Researcher: The target is a TetR/AcrR family transcriptional regulator C-terminal domain-containing protein from Lactobacillaceae: MKDYRYPDDLDKEIAAFFEFSAEQGEAYDRITVSAGDSSYTGIRREMINEVMHKTWGQSPSFNLMSDWQKQVLFTFVESTGLDIYRAWVLSDKKEPLEQVIKQAQSLMTGGIK

The starting nanobody, numbered sequentially along its chain: QVKLQESGGGLVQPGGSLRLSCASSVPVSSLGITGWYRQAPGKQRELVAGILSKGLTLYADSVKGRFTISRDDAKNTVFLQMNSLTTEDTAVYYCNALSAERYRLPEYWGQGTQVTVSS

Modelled complex:
Amino acid sequence: MKDYRYPDDLDKEIAAFFEFSAEQGEAYDRITVSAGDSSYTGIRREMINEVMHKTWGQSPSFNLMSDWQKQVLFTFVESTGLDIYRAWVLSDKKEPLEQVIKQAQSLMTGGIK
Amino acid sequence: QVKLQESGGGLVQPGGSLRLSCASSVPVSSLGITGWYRQAPGKQRELVAGILSKGLTLYADSVKGRFTISRDDAKNTVFLQMNSLTTEDTAVYYCNALSAERYRLPEYWGQGTQVTVSS
């Protein structure tokens, strides 16, 4: 694999994703846990596109990457982060959000390197 | 048992505007997502716009900047303001709601209202 540098602020964008998601309320949460139901694919896609736009849209480091690298990073962070959020919702949010964010940051950035 | 009633469809010239209304038999603030889909002849039904209970709005790329979804909780009504209409917007528009329940998102549909854009 070629040696490409990923954004230094990846941890901040991961945290922003979880924080923004947790602010959206019960309807957002119910759609995230219904992700395997094809009836909600369009709504879920538009929700996630909006979240990614609000959290990643102005990162200068991200915007300097090649189109393919951007696509790979978005796919990895978006899908993995959303699945972790879903798991938290399904657990009735037993763990504090701060701890969920720290674990997600550790696993997602450690896996990219 | 949620009933949705659309109104405001009709014939309009290109460049014109229309405002669709969707009256709900229950408070719209109690519905998880309320919104609009449309279906043109020979095409699949597609999402146009949605509004979540906390106010997050969603738009299909084809309508961003031209359409605005809003909600009036006192009237139990969701609106779709459609500006700068083109013939590509001709379709039957359906109000849709997803109610947040414990293990489910029950879905409700209106009967639809025709929007026709032609000169």

Modeller: All structures and binding changes here are computed predictions, not laboratory measurements.

Researcher: The first round puts methionine in place of Glu101 and lysine in place of Leu105, both in the binder's CDR3. What happens?

Modeller: Predicted affinity decreases, and the binder cannot be placed reliably. Glu101 only grazes the target's Arg30, but Leu105 rests against Arg30 and Tyr40, with a backbone hydrogen bond to the latter. A positive lysine beside Arg30 may be the problem.

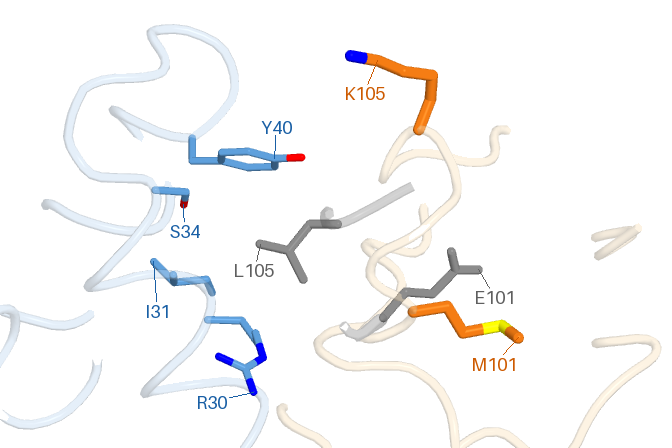
Lys105 and Met101, laid onto the parent's pose near target Arg30 and Tyr40, with old side chains gray, new ones orange and target residues blue. Each close-up shows one of several predicted models, with close polar atoms joined by dashes; only those that persist from model to model count as bonds in the text.

Researcher: What about phenylalanine in place of Leu58 in CDR2, with proline in place of Leu105?

Modeller: The pair is computed to be unfavorable, leaving the binding arrangement uncertain. Leu58 lies against the target's Glu46 and Met47, where a ring may fit poorly. Proline could also distort the backbone that bonds to Tyr40.

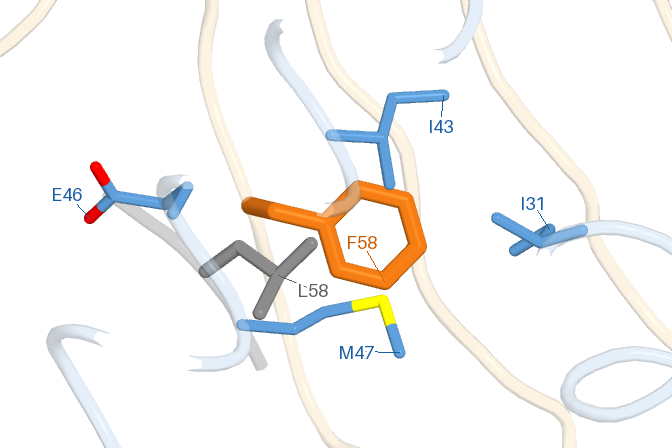
Phenylalanine in place of Leu58, with target Ile43, Glu46 and Met47.

Researcher: And tyrosine in place of both Leu56 in CDR2 and Arg102 in CDR3?

Modeller: That is predicted to destabilize the complex, and no dependable pose emerges. Leu56 has a hydrophobic contact with the target's Phe20, while Arg102 hardly reaches Arg30, so I tentatively suspect the change at 56.

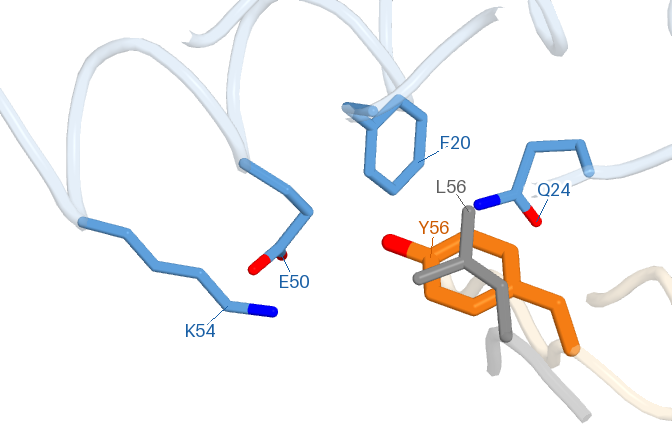
Tyrosine in place of Leu56, with target Phe20, Gln24 and Glu50.

Researcher: Asparagine in place of Tyr59 in CDR2, and leucine in place of Arg102?

Modeller: Predicted affinity decreases, again without a trustworthy pose. The original residues only brush the target's Glu46 and Arg30, respectively, so their contacts don't explain it.

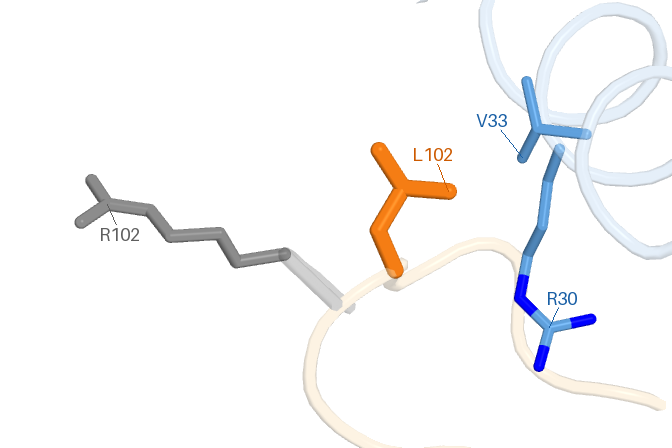
Leucine in place of Arg102, with target Arg30 and Val33.

Researcher: How does CDR3 respond to isoleucine in place of Ala100, arginine in place of Tyr103 and methionine in place of Glu107?

Modeller: The combination is computed to be favorable and becomes the parent sequence. Ala100 touches only the target's Glu26, whereas isoleucine also reaches Ala27 and Arg30. Met107 settles against Tyr40, where glutamate has no lasting contact, and Arg103 just skims Arg30. The added nonpolar contact probably helps, though no single change can take the credit.

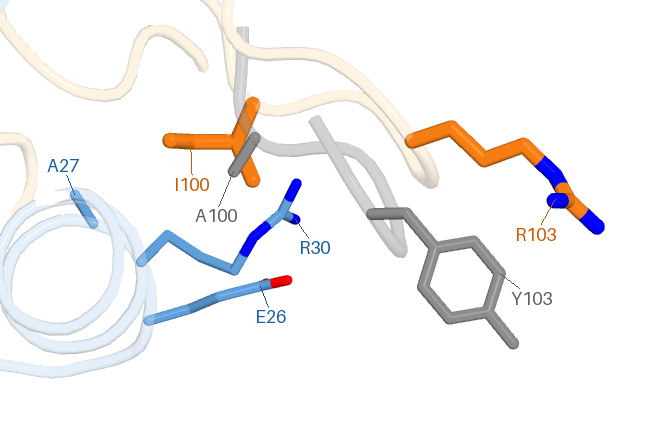
Ile100 and Arg103, with target Glu26, Ala27 and Arg30.

Researcher: Next, phenylalanine in place of Ile33 in CDR1, and valine in place of Leu98 in CDR3?

Modeller: Predicted affinity increases, and both changes join the parent sequence. Residue 33 switches from the target's Ile31 to Ile43, and the smaller Val98 keeps its contact with Tyr40. The binder's Met107 gains Ser39, while Leu56 loses the target's Lys54. A larger and a smaller hydrophobic side chain may fit this patch better together.

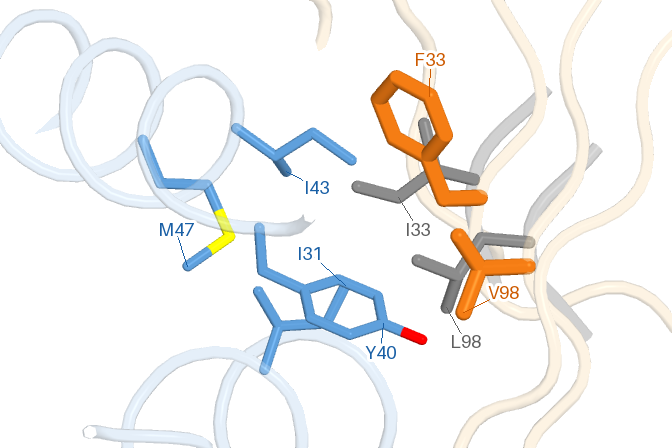
Val98 and Phe33, with target Ile31, Tyr40 and Ile43.

Researcher: What about arginine in place of Phe33, with phenylalanine in place of Tyr59?

Modeller: They are predicted to destabilize the complex greatly. Arg33 reaches the target's Ile31 and Ile43, bringing a charge to hydrophobic residues, which is probably costly. Phe59, like tyrosine, only grazes Glu46. The binder shifts, and its Leu47 and Leu58 both lose Glu46.

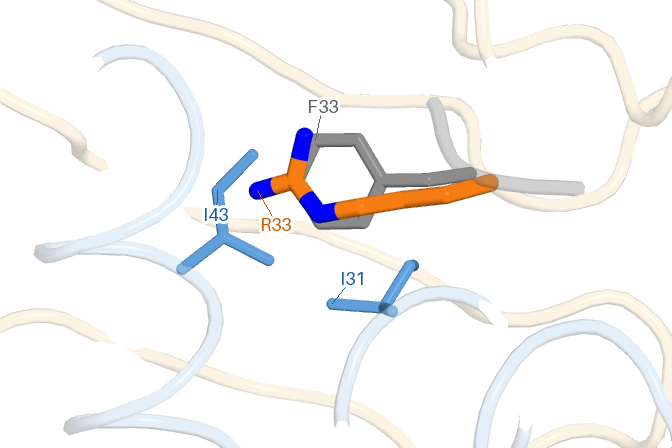
Arginine in place of Phe33, with target Ile31 and Ile43.

Researcher: And isoleucine in place of both Phe33 and Leu56?

Modeller: Predicted affinity decreases. Residue 33 trades the target's Ile43 for Ile31. Leu56 by now touches Phe20, Gln24 and Glu50, but isoleucine keeps only Glu50, perhaps because it branches closer to the backbone. The binder's Tyr37 picks up Ile43, while Leu105 loses Ile31.

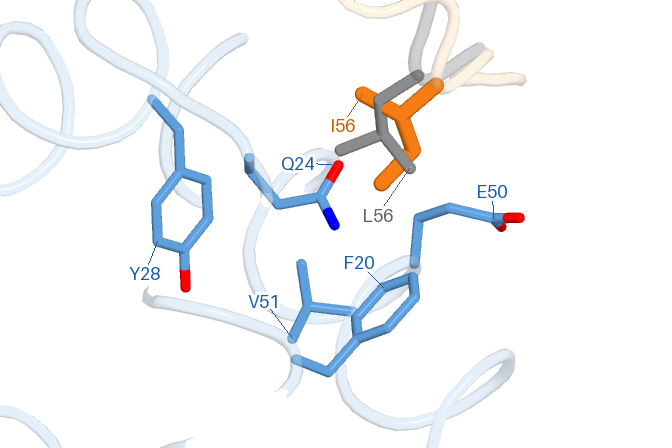
Isoleucine in place of Leu56, with target Phe20, Gln24 and Glu50.

Researcher: Suppose we restore leucine in place of Val98 and glutamate in place of Met107?

Modeller: This is computed to be unfavorable. Leu98 touches the target's Ile31 as well as Tyr40. Glu107 forms a hydrogen bond to Ser39, but gives up methionine's close fit against Ser39 and Tyr40 and sits near the target's Asp37. Repulsion between those two acids may contribute.

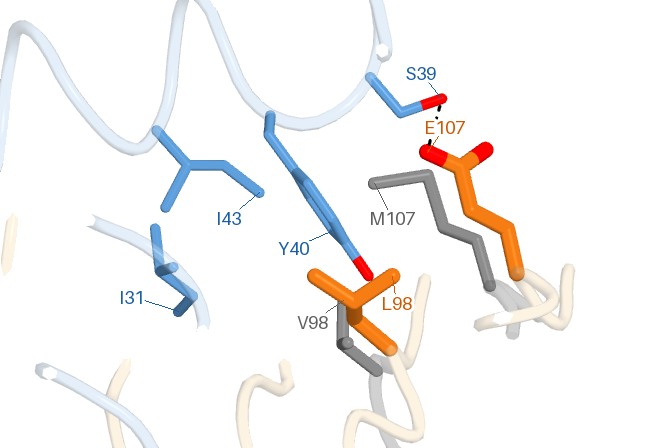
Glu107 and Leu98, with target Ile31, Ser39 and Tyr40.

Researcher: What follows from asparagine in place of Gly32 in CDR1, valine in place of Leu52 in CDR2, and glycine in place of Arg103?

Modeller: Predicted affinity decreases sharply. Asn32 presses on the target's Ala27, which glycine only skims. Val52 keeps Met47 but exchanges Tyr28 for Ala27, and residue 103 remains marginal to Arg30. The pose moves, and the binder's Glu101 loses a backbone hydrogen bond to Arg30. Crowding at 32 and too little bulk at 52 are both plausible causes.

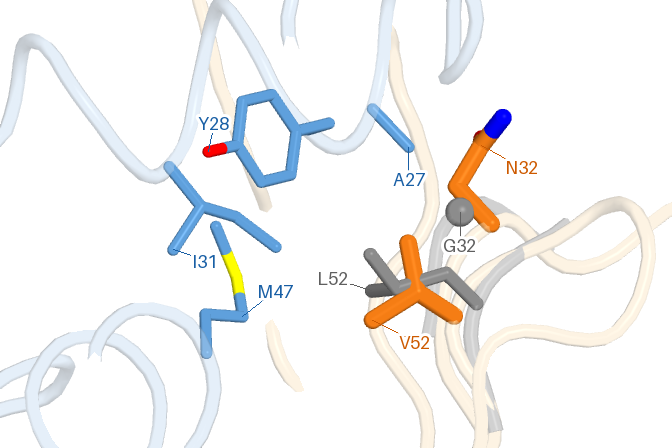
Val52 and Asn32, with target Ala27, Tyr28 and Met47.

Researcher: How about isoleucine in place of Phe33, alanine in place of Ile100 and glutamate in place of Met107?

Modeller: These reversions are computed to be highly unfavorable, with no reliable placement of the binder. They remove side chains that cover the target's Ile43, the Glu26, Ala27 and Arg30 patch, and Ser39 and Tyr40. That suggests the three matter collectively.

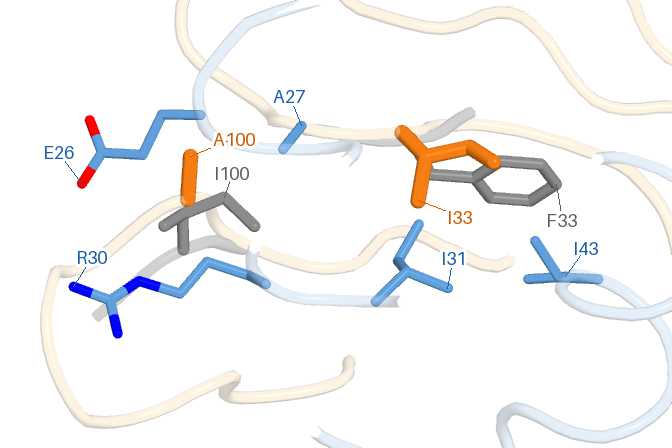
Ala100 and Ile33, with target Glu26, Ala27, Arg30, Ile31 and Ile43.

Researcher: Leucine in place of Val98, with isoleucine in place of Leu105?

Modeller: Predicted affinity is essentially unchanged, and the parent sequence stays. Ile105 keeps the target's Arg30 and Tyr40, including the backbone hydrogen bond, but loses the Ile31 contact that leucine makes in the parent. Leu98 adds Ile31 and Ile43 to Tyr40, so one change may offset the other.

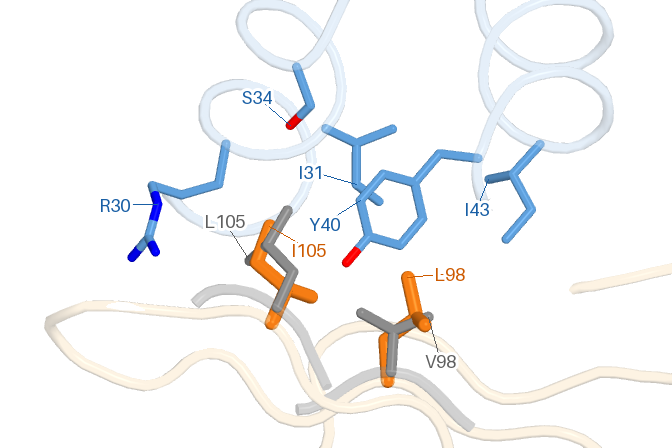
Ile105 and Leu98, with target Arg30, Ile31, Tyr40 and Ile43.

Researcher: What of alanine in place of Tyr59, plus tyrosine in place of Leu105 and alanine in place of Pro106 in CDR3?

Modeller: The set is predicted to destabilize the complex severely, leaving its geometry unresolved. Tyr59 and Pro106 have only glancing contacts, with the target's Glu46 and Tyr40. Leu105 nestles among Arg30, Ile31 and Tyr40, where tyrosine may be too large.

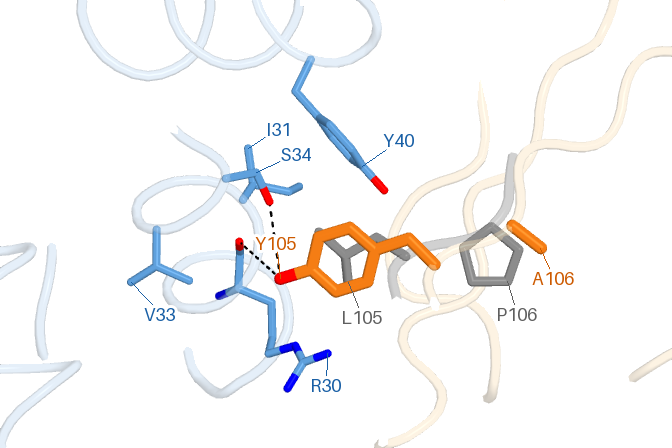
Tyr105 and Ala106, with target Arg30, Ile31 and Tyr40.

Researcher: And phenylalanine in place of Leu52, with tyrosine in place of Pro106?

Modeller: Predicted affinity increases, making this the new parent sequence. Phe52 keeps the target's Tyr28 and Met47 and adds Ala27 and Ile31, so the ring seems to fill a hydrophobic patch. Tyr106, like proline, scarcely meets Tyr40, though it could reshape the loop. The binder's Arg103 gains a salt bridge to Asp92, and Leu56 swaps Glu50 for Tyr28. The backbone hydrogen bonds from Glu101 and Leu105 are lost, so they appear dispensable.

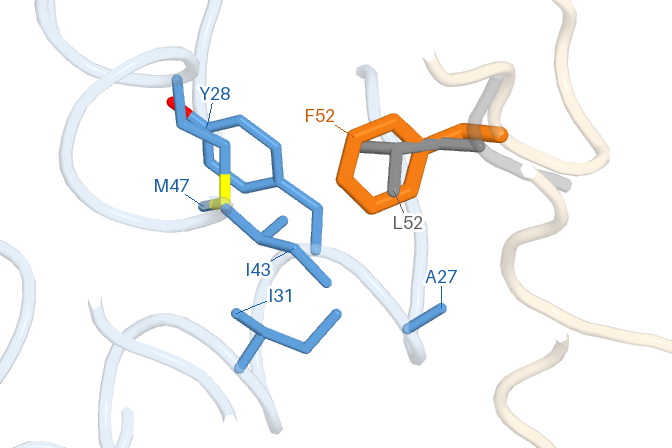
Phenylalanine in place of Leu52, with target Ala27, Tyr28, Ile31 and Met47.

Researcher: What about glutamate in place of Gly32 and methionine in place of Phe33?

Modeller: They are computed to be strongly unfavorable. Glu32 lies against the target's Ala27 and Met33 retains Ile43, but the binder's Leu56 loses Gln24 and Leu58 loses Glu50. A side chain at 32, or the missing ring at 33, may disturb how CDR2 sits.

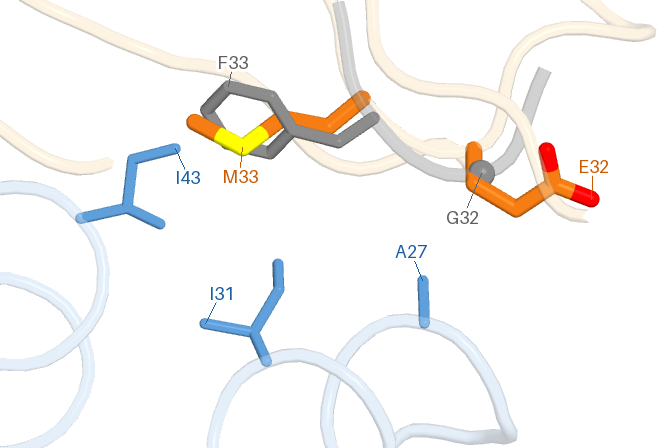
Met33 and Glu32, with target Ala27, Ile31 and Ile43.

Researcher: Isoleucine in place of both Leu56 and Leu105?

Modeller: Predicted affinity decreases by a wide margin. Ile56 keeps the target's Phe20 and gains Glu50, but loses Gln24 and Tyr28. Ile105 loses Ile31. The two isomers are equally hydrophobic, so shape is the likely issue.

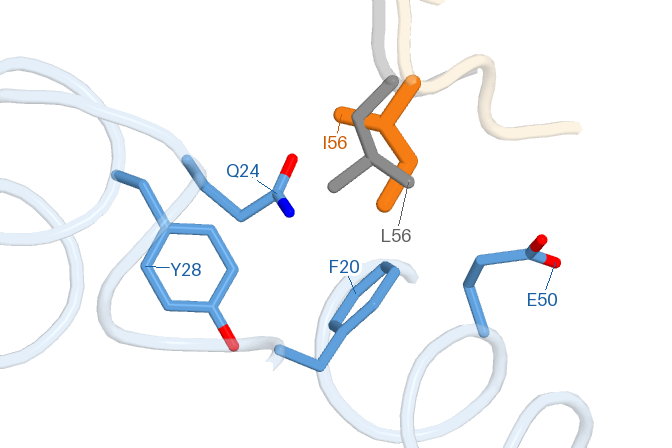
Isoleucine in place of Leu56, with target Phe20, Gln24, Tyr28 and Glu50.

Researcher: And serine in place of Gly32, with isoleucine in place of Leu105?

Modeller: This is predicted to destabilize the complex substantially. Serine, like glycine, only brushes the target's Ala27. Ile105 again misses Ile31, and the binder's Arg103 loses its salt bridge to Asp92. Glycine might also allow a backbone shape that serine resists.

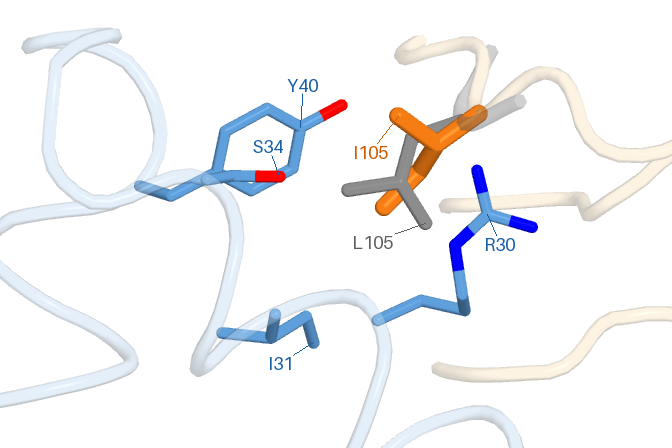
Isoleucine in place of Leu105, with target Arg30, Ile31 and Tyr40.

Researcher: What if isoleucine in place of Leu105 comes with glutamate in place of Met107?

Modeller: Predicted affinity decreases steeply. Glu107 hydrogen-bonds to the target's Ser39 and Tyr40 and still leans on Tyr40, but Ile105 lacks Ile31 and the binder's Val98 loses Tyr40. The new polar bonds apparently cannot replace the hydrophobic contacts.

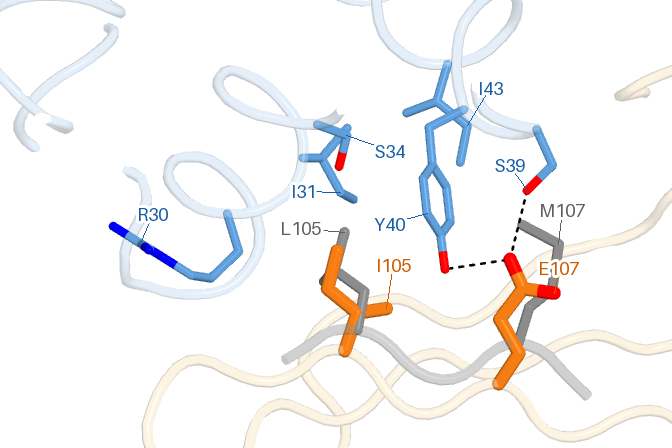
Ile105 and Glu107, with target Ile31, Ser39 and Tyr40.

Researcher: And asparagine in place of Phe52, with isoleucine in place of Leu105?

Modeller: The pair is computed to be very unfavorable, and no credible pose remains. A small polar side chain is unlikely to cover the target's Ala27, Tyr28, Ile31 and Met47 as the ring does. Ile105 may add to the cost, although it is never tested alone.

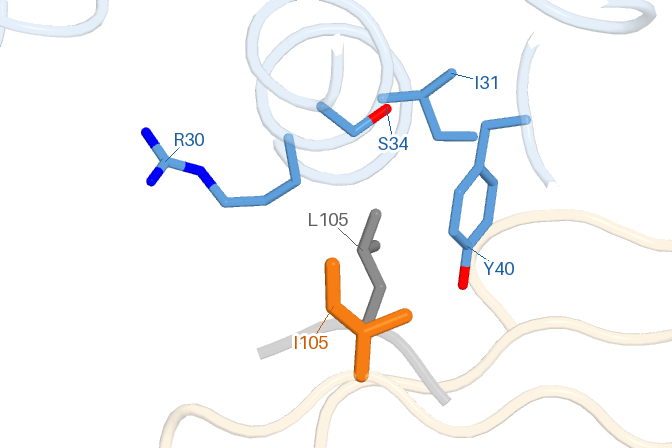
Isoleucine in place of Leu105, laid onto the parent's pose near target Arg30, Ile31 and Tyr40.

Researcher: Which design comes out best overall?

Modeller: The parent sequence that carries Phe33, Phe52, Val98, Ile100, Arg103, Tyr106 and Met107. Its predicted affinity is far above that of the starting design, and its interface is modelled with confidence.

Its sequence is: QVKLQESGGGLVQPGGSLRLSCASSVPVSSLGFTGWYRQAPGKQRELVAGIFSKGLTLYADSVKGRFTISRDDAKNTVFLQMNSLTTEDTAVYYCNAVSIERRRLYMYWGQGTQVTVSS

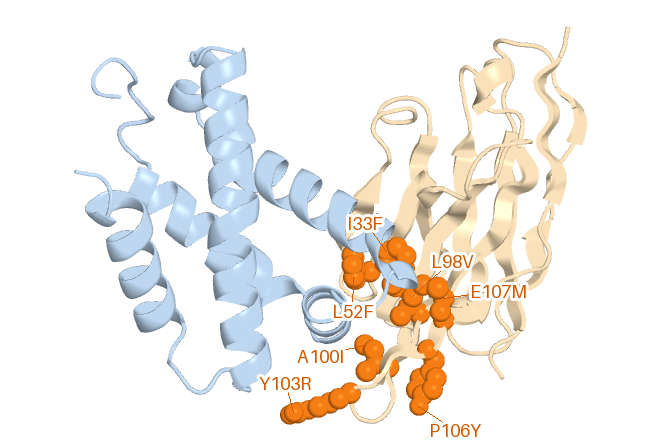
The final complex, with the target pale blue, the binder pale orange and side chains that differ from the start as orange spheres.

Researcher: So what does this target want from a binder?

Modeller: The predictions favor well-fitted hydrophobic side chains across its helices, with the caveat that every change comes paired with others. Aromatic rings suit binder position 33, against the target's Ile43, and position 52, against Ala27, Tyr28, Ile31 and Met47. Leucine suits 56, by Phe20, Gln24 and Tyr28, and both 58 and framework position 47, by Glu46.

In CDR3, they favor isoleucine at 100 against Glu26, Ala27 and Arg30, and leucine at 105 among Arg30, Ile31 and Tyr40. Valine at 98 and methionine at 107 add to the cover on Tyr40, and arginine at 103 supplies a salt bridge to Asp92.

They argue against charge at 33, 105 or 107, small side chains at 52, and replacing Gly32. Isoleucine is a poor substitute for leucine at 56, and at 105 it is tolerated only in the variant where Leu98 covers the target's Ile31.